User: The target is a leucine-rich repeat domain protein from Gammaproteobacteria.

Target sequence: MDTALKLDTLSPLGNLKHLELLHITNLKVADESLAFVEHLRSLKELQVSNQFPTEEYAALKAKCGDVKCTHFAPYIYSGLKCSNCGSGQAMVIGKRKPFVCPDCNPKKLEKYQSQFENMVENAT

Starting minibinder: QEFRLPDGRRFAADSDLFLVINPAVPDRVRRILRVFTVDDENGLLRGRIFFYDENGKVLDVLEVVFREQ

Modelled complex:
């Protein structure tokens, strides 16, 4: 996805102590960090693009698991279909991660799931 | 930086913009949403970030405008 707006950092959002919902997508963030979310005590829902390193999402799942976020997972289904078998393509969570068909490449998807789970455990 | 719509149209800012997000009333901010609106009359794509209070009142808006290529 091409972003049309470039930001150095989202860290100033960490000062919004009462913020409950953050829906921002299509933003290029130069420091590639979601660490500011740890400071958002009131946050209930987060929606961001799949543009951050996998470990950023995994760290938030470990530290802020109560926050509703579809990206607190090793992969999600985005509606794209596998051209080979017609199954839903899994979008692996993380910057520059691939789409993987669970039926054609199940071991590849299992590898990404294990990597994500290890990152979550290491961030706990 | 280029924004591409599903219909194939492309939009770009005139220059690289570095935006600092610093709302005037941080303690009142409850929701933040980014919304894109196509302005066909002027050939523009308007990317707005809305900052809302607990009642849905707009506290601040940041806008970046992109021109069709």
């Amino acid at each position: 996805m091409d972003t049309a707006l470039k930001l150095d950092t989202l860290s100033p959002l960490g000062n919004l102590k009462h913020l409950e919902l953050l829906h921002i997508t299509n933003l290029k963030v130069a420091d590639e960090s979601l660490a500011f979310v740890e400071h958002l005590r009131s946050l209930k829902e987060l929606q961001v693009s799949n543009q951050f390193p996998t470990e950023e999402y995994a760290a938030l799942k470990a530290k802020c698991g109560d926050v509703k976020c579809t990206h607190f997972a090793p992969y999600i289904y985005s509606g794209l279909k596998c051209s080979n078998c017609g199954s839903g393509q899994a979008m692996v969570i993380g910057k520059r991660k691939p789409f993987v068909c669970p039926d054609c490449n199940p071991k590849k998807l299992e590898k990404y799931q294990s990597q994500f789970e290890n990152m979550v455990e290491n961030a706990t | 930086q280029e924004f591409r719509l599903p219909d194939g149209r492309r939009f770009a800012a005139d220059s690289d913009l570095f935006l600092v997000i610093n709302p005037a009333v941080p303690d009142r901010v409850r929701r933040i949403l980014r919304v894109f609106t196509v302005d066909d009359e002027n050939g523009l794509l308007r990317g707005r970030i809305f900052f809302y209070d607990e009642n849905g009142k707009v506290l601040d808006v940041l806008e970046v405008v992109f021109r069709e290529q």

Model: All structures and changes in binding discussed here are computed predictions, not measurements.

User: Round 1 is Asp27→Gly + Ile32→Asn. Binder Asp27 grazes target His18, while binder Ile32 rests against target Leu19 and Leu22 and forms backbone hydrogen bonds with Leu21 and His23. Does this variant hold the target any differently?

Model: Yes, it is predicted to lose hold, with no reliable bound arrangement. A polar amide probably suits those leucines poorly, though either mutation could contribute. The starting design remains the template, the best so far.

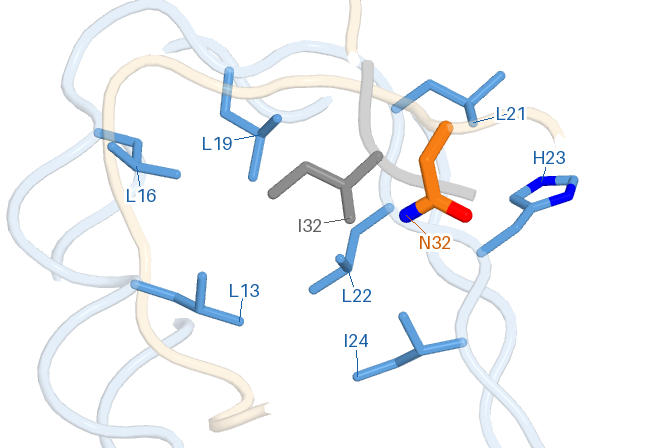
Ile32→Asn is overlaid on the template's pose, with the old side chain gray, the new one orange, and target residues including Leu19 and Leu22 blue. In every panel, a dashed line is a polar contact in that particular model; the text follows the consensus of the predictions, so the two can differ.

User: Round 2 is Glu2→Phe + Arg34→Lys. Binder Glu2 brushes target Thr3. Binder Arg34 touches target Ile24 and Leu27 and hydrogen-bonds to the backbone of His23, Thr25 and Asn26. Does this damage the interface?

Model: No, predicted binding holds, and the template stays. Binder Phe2 finds no lasting partner, while Lys34 repeats arginine's contacts, as seems reasonable for another long, positive side chain.

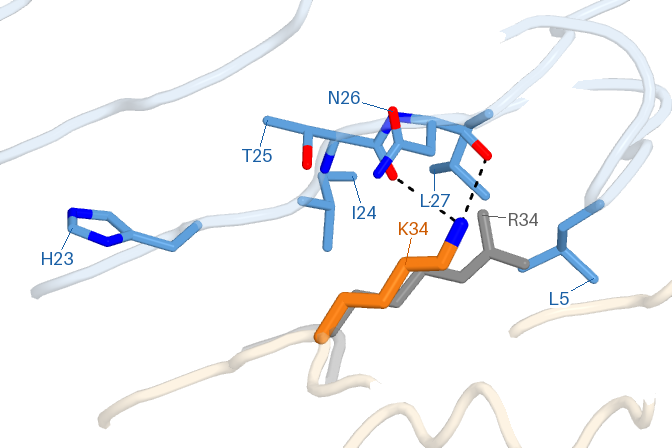
Arg34→Lys is shown beside target His23 through Leu27.

User: Round 3 is Gln1→Leu + Ile32→Ser. Binder Gln1 meets target Ala4, and binder Ile32 meets target Leu19 and Leu22. Does this leave binding intact?

Model: No, it impairs predicted binding, leaving the binder's placement uncertain. Small, polar serine may cover the leucines poorly, but its effect is not isolated.

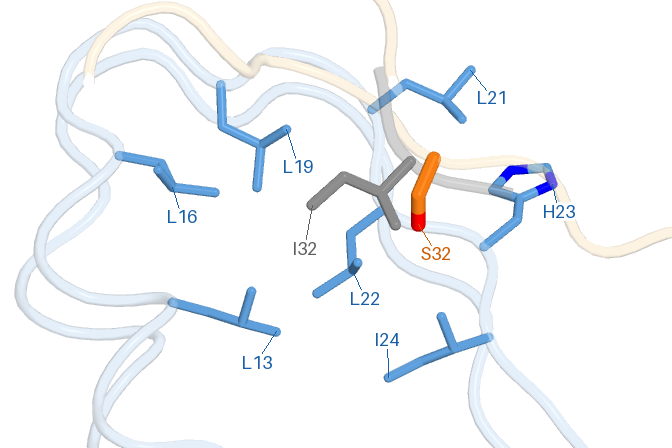
Ile32→Ser is overlaid on the template's pose near target Leu19 and Leu22.

User: Round 4 is Ile32→Phe + Phe66→Leu. Binder Ile32 faces those same leucines, while Phe66 has no stable target contact. Has binding improved over the template?

Model: No, predicted binding declines. Without a dependable model of the complex, neither mutation can be singled out.

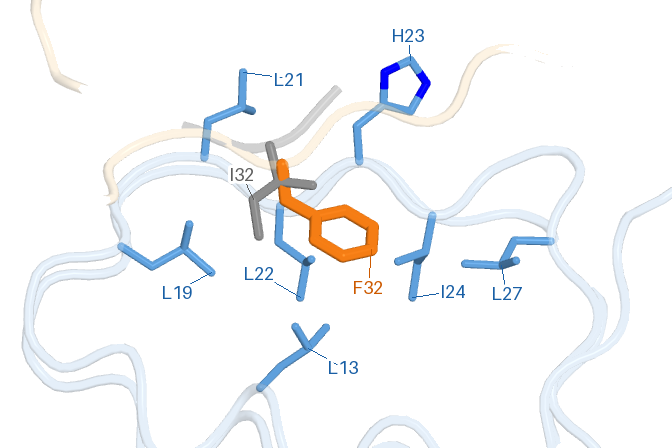
Ile32→Phe is shown among target Leu13, Leu19, Leu22 and Ile24.

User: Round 5 is Phe18→Trp + Arg31→Val. The binder's loop residue Phe18 lies against target Lys6 and Asp8, and its strand residue Arg31 against target Leu21. Is this an improvement?

Model: No, it is a predicted regression, with no clear binding mode. Tryptophan's bulk or valine's shorter reach might be responsible.

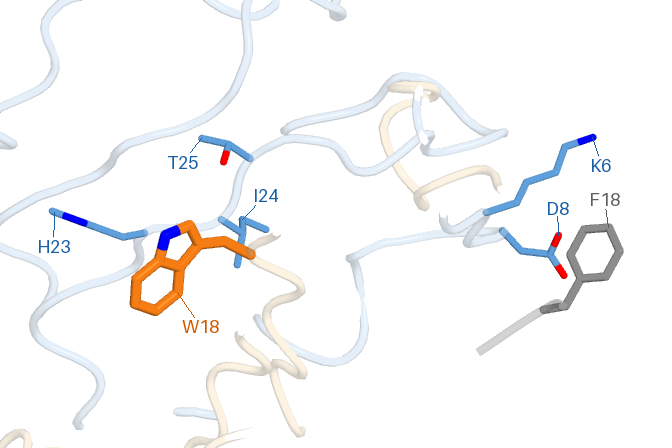
Phe18→Trp is overlaid on the template's pose near target Lys6 and Asp8.

User: Round 6 is Arg34→Gln, where the binder's arginine runs along target His23 through Leu27. Good or bad for binding?

Model: Good, by a large predicted margin, and this becomes the template. Binder Gln34 keeps the hydrogen bonds and nestles against target Ile24 and Asn26, while binder Ile32 also reaches Ile24. Since lysine brings no apparent gain, a shorter, neutral amide may suit this stretch of backbone better than a positive charge.

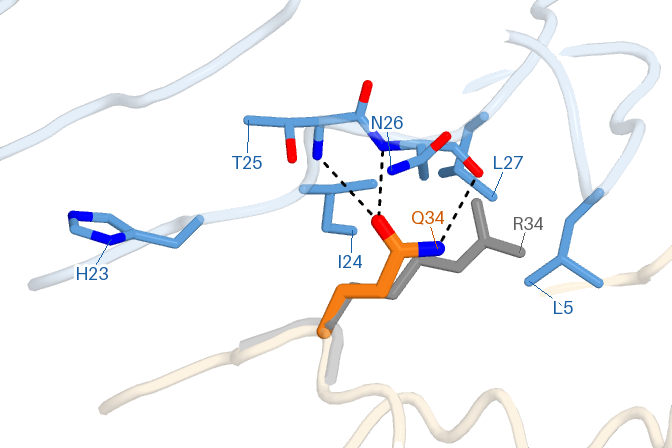
Arg34→Gln is shown beside target Ile24, Thr25 and Asn26.

User: Round 7 is Arg31→Trp, replacing the binder arginine that leans on target Leu21. Does the binder hold on any differently?

Model: Yes, its predicted hold is far weaker, and no convincing complex emerges. A broad, rigid ring may not fit where arginine's flexible chain does.

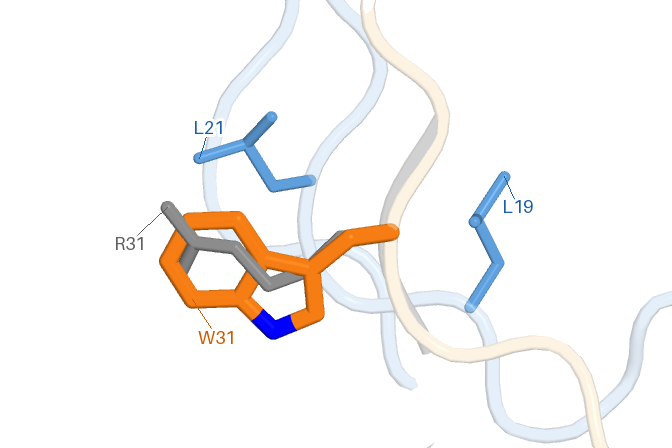
Arg31→Trp is shown with target Leu19 and Leu21.

User: Round 8 is Gln1→Met + Phe18→Ile. In the template, these positions touch target Ala4 and Lys6, respectively. Does the pair harm the interface?

Model: No, binding is expected to hold, and the template stays. Binder Met1 meets target Leu5, and binder Ile18 meets target Lys6 and Asp8, suggesting some tolerance at both positions.

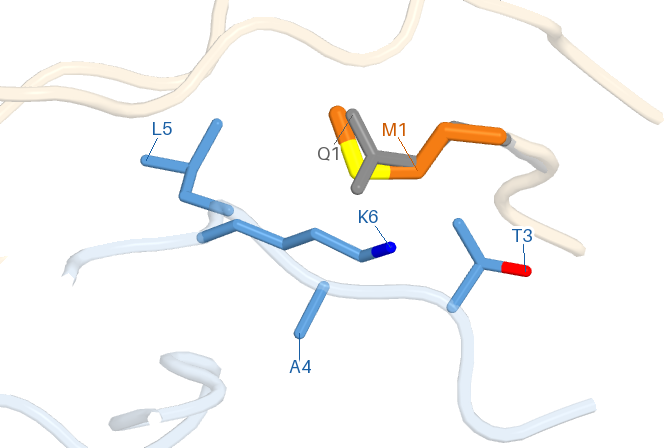
Gln1→Met is shown near target Ala4, Leu5 and Lys6.

User: Round 9 is Ile32→Val + Phe66→Trp. Binder Ile32 contacts target Leu19, Leu22 and Ile24, and binder Phe66 now touches target Ala4. Is binding left intact?

Model: No, predicted binding suffers. Binder Val32 retains isoleucine's partners, whereas Trp66 loses steady contact with the target. That points toward tryptophan without proving it responsible.

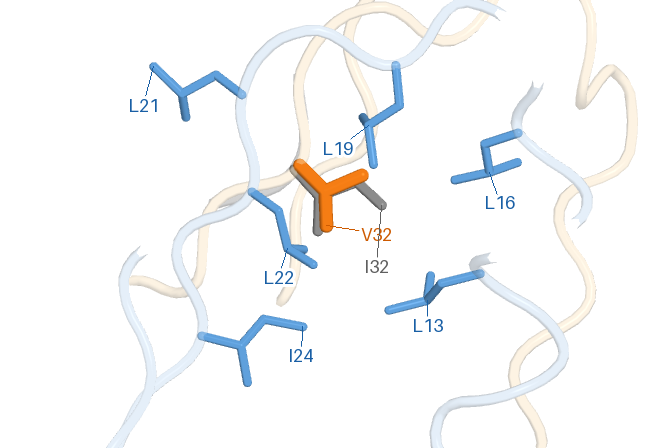
Ile32→Val is shown among target Leu19, Leu22 and Ile24.

User: Round 10 is Ile21→Ala + Ile32→Ala. Binder Ile21 covers target Leu7 and Leu13, and binder Ile32 covers target Leu19, Leu22 and Ile24. Does this version bind better than the template?

Model: No, predicted binding falls sharply, and the binder cannot be placed reliably. Trimming both side chains probably removes too much hydrophobic packing.

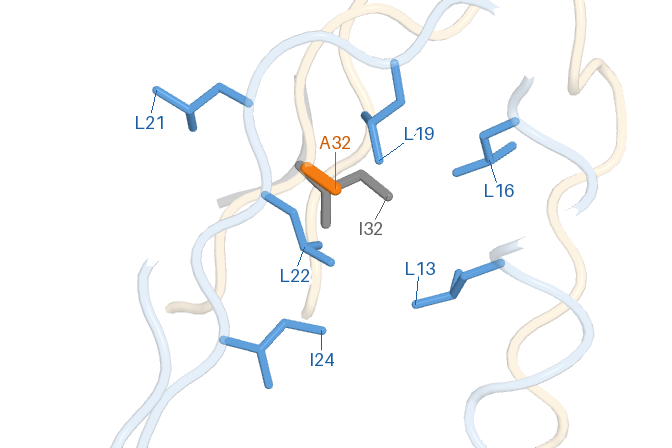
Ile32→Ala is shown facing target Leu19, Leu22 and Ile24.

User: Round 11 is Phe18→Gln + Ile32→Phe. Binder Phe18 touches target Lys6, and binder Ile32 occupies that same hydrophobic patch. Is this an improvement?

Model: No, predicted binding is neither better nor worse, so the template stays. Binder Gln18 has no steady partner, while Phe32 reaches target Leu13, Leu22, Ile24 and Leu27. Binder Leu19 loses contacts with target Lys6 and Leu7, but the binder's first strand gains some with target Asp2, Thr3 and Lys6. These shifts may offset each other.

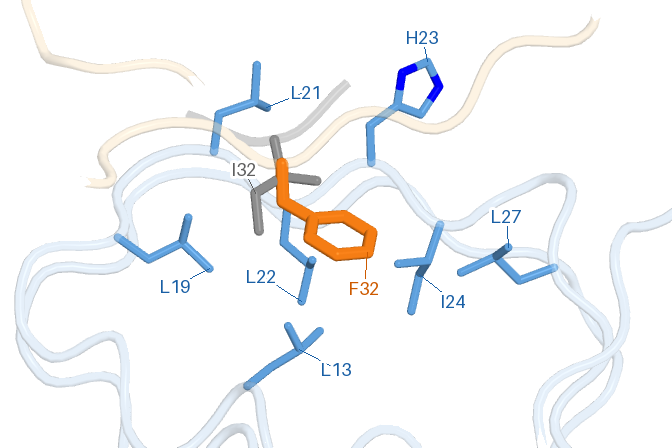
Ile32→Phe is shown with target Leu13, Leu22, Ile24 and Leu27.

User: Round 12 is Ile49→Tyr, at a binder strand position resting on target Leu27. Good or bad for binding?

Model: Bad, with a large predicted loss and no trustworthy bound structure. Tyrosine may be too bulky or polar for this spot.

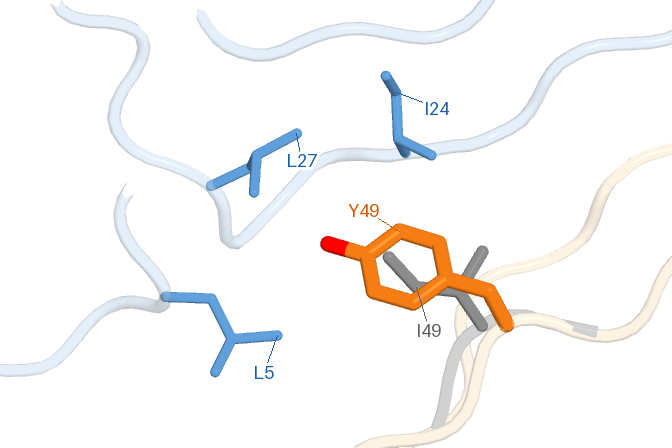
Ile49→Tyr is shown near target Leu5, Ile24 and Leu27.

User: Round 13 is Phe36→Tyr, where the binder's ring lies against target Asn26. Does the swap change its hold?

Model: Not really, the prediction is much as before, and the template stays. Binder Tyr36 keeps that contact and adds a hydrogen bond to the Asn26 backbone, perhaps offset by binder Ile32 losing target Ile24.

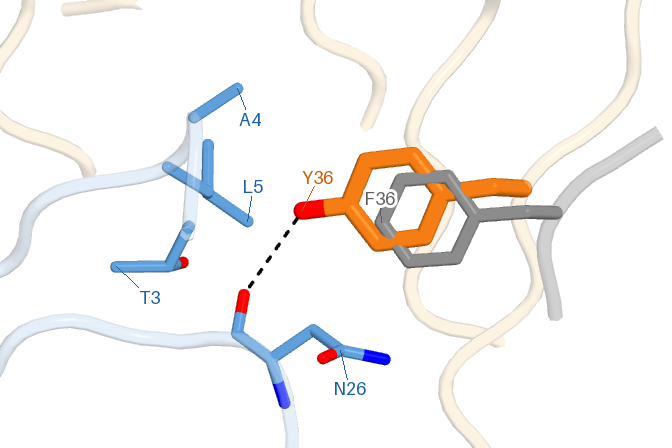
Phe36→Tyr is shown beside target Ala4 and Asn26.

User: Round 14 is Ile32→Met, again at the binder position touching target Leu19, Leu22 and Ile24. Does it damage the interface?

Model: Yes, predicted binding suffers greatly. Binder Met32 keeps the backbone bonds and touches target Leu13 and Leu22, while binder Gln1 and Leu33 lose target Ala4 and His23, respectively. Phenylalanine is tolerated in round 11, so methionine's flexibility or shape seems a likelier cause than size.

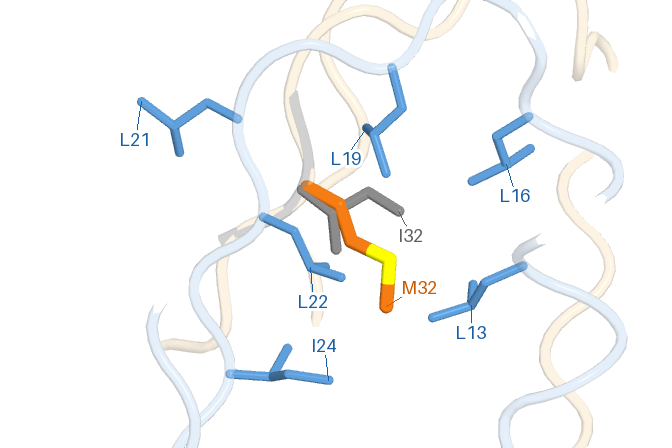
Ile32→Met is shown among target Leu13, Leu19 and Leu22.

User: Round 15 is Leu17→Gln + Phe36→Ile. Binder Leu17 skims target Lys6, and binder Phe36 rests on target Asn26. Does this leave binding intact?

Model: Yes, and predicted binding improves, making this the template. Binder Gln17 and Ile36 only brush those same partners. Binder Phe18 gains target Leu7, while binder Ile32 loses target Ile24. These contacts do not clearly explain the gain or credit either mutation.

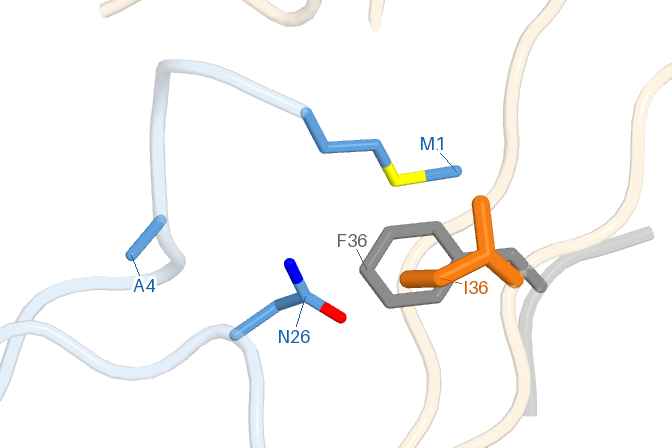
Phe36→Ile is shown near target Met1, Ala4 and Asn26.

User: Round 16 is Phe18→Lys + Ile32→Val. Binder Phe18 contacts target Lys6 and Leu7, and binder Ile32 contacts target Leu19 and Leu22. Has binding improved over the template?

Model: Yes, predicted binding improves, and both mutations join the template. Binder Lys18 forms a salt bridge with target Asp8, binder Val32 preserves isoleucine's contacts, and binder Phe51 gains target Leu16. The charge pairing is a plausible cause, though lysine is not tested alone.

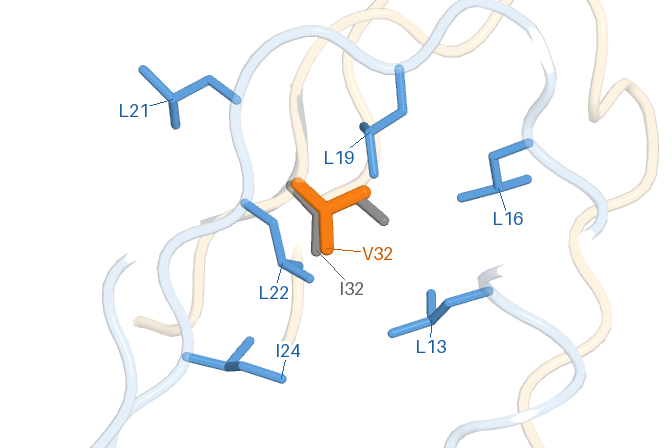
Ile32→Val is shown with target Leu16, Leu19 and Leu22.

User: Round 17 is Pro26→Ile, in a binder loop where proline lightly touches target Asn15 and Leu16. Is this an improvement?

Model: No, it is a predicted regression. Binder Ile26 sits more fully against both, but binder Leu19 shifts from target Leu5 and the Lys6 backbone toward Leu10, Pro12 and Leu13. Binder Ile21 also loses target Leu7. Proline's rigidity may keep this loop aligned.

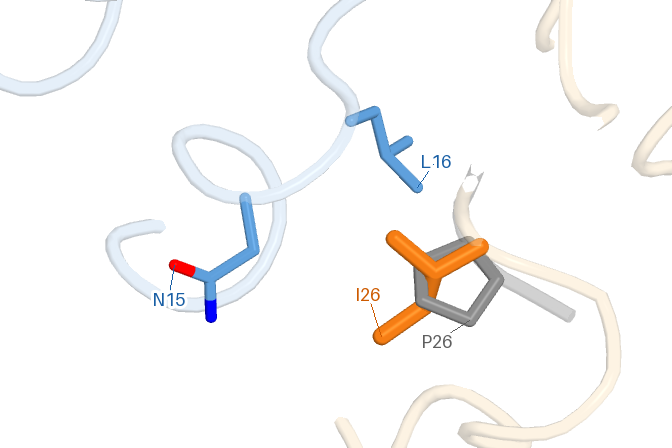
Pro26→Ile is shown beside target Asn15 and Leu16.

User: Round 18 is Val32→Met + Ile36→His. Binder Val32 meets target Leu19 and Leu22, and binder Ile36 grazes target Asn26. Good or bad for binding?

Model: Bad, by a wide predicted margin. Binder His36 hydrogen-bonds to target Asn26, and binder Met32 trades target Leu19 for Leu13. Methionine is the likelier cause, given its effect alone in round 14.

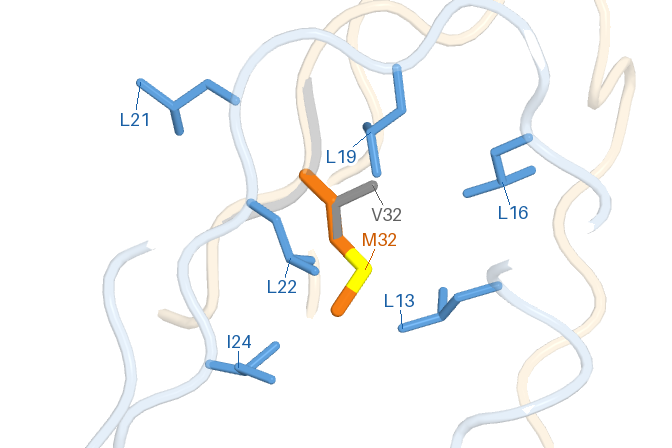
Val32→Met is shown among target Leu13, Leu19 and Leu22.

User: Which design is best overall?

Model: The round 16 template, carrying Leu17→Gln + Phe18→Lys + Ile32→Val + Arg34→Gln + Phe36→Ile. It is predicted to bind far better than the start, with a confidently modelled interface.

Its sequence: QEFRLPDGRRFAADSDQKLVINPAVPDRVRRVLQVITVDDENGLLRGRIFFYDENGKVLDVLEVVFREQ

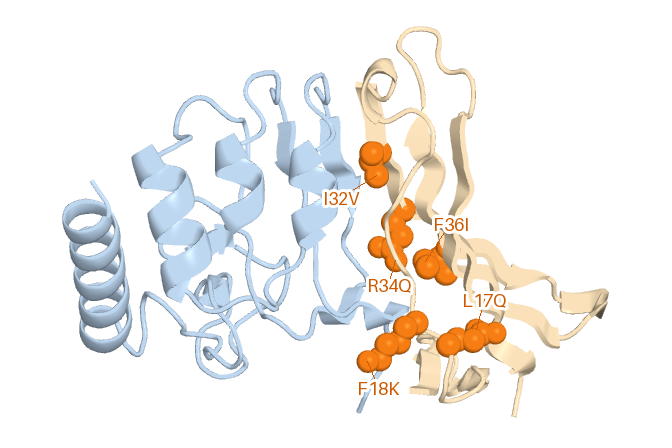
The whole complex shows the target in pale blue and the binder in pale orange, with side chains that differ from the start as orange spheres.

User: What does this target want from a binder?

Model: The predictions favor a strand, binder residues 30 to 34, that pairs with the target backbone at Glu20, Leu21 and His23. Neutral glutamine at binder position 34, bonding to target Thr25 and Asn26, gives the clearest single gain. Position 32 suits valine or isoleucine against the target's leucines, with phenylalanine tolerated in one setting.

Around that strand, they favor keeping binder Leu19, Ile21 and Ile49 on the target's hydrophobic surface, along with binder Pro26 and Arg31. Lysine at binder position 18 appears useful opposite target Asp8, while position 36 needs no aromatic ring.

They argue against binder Met32, Trp31, Tyr49 and Ile26, and, less certainly, against tiny or polar residues at 32. An extra local contact does not ensure better predicted binding, especially when others are lost elsewhere.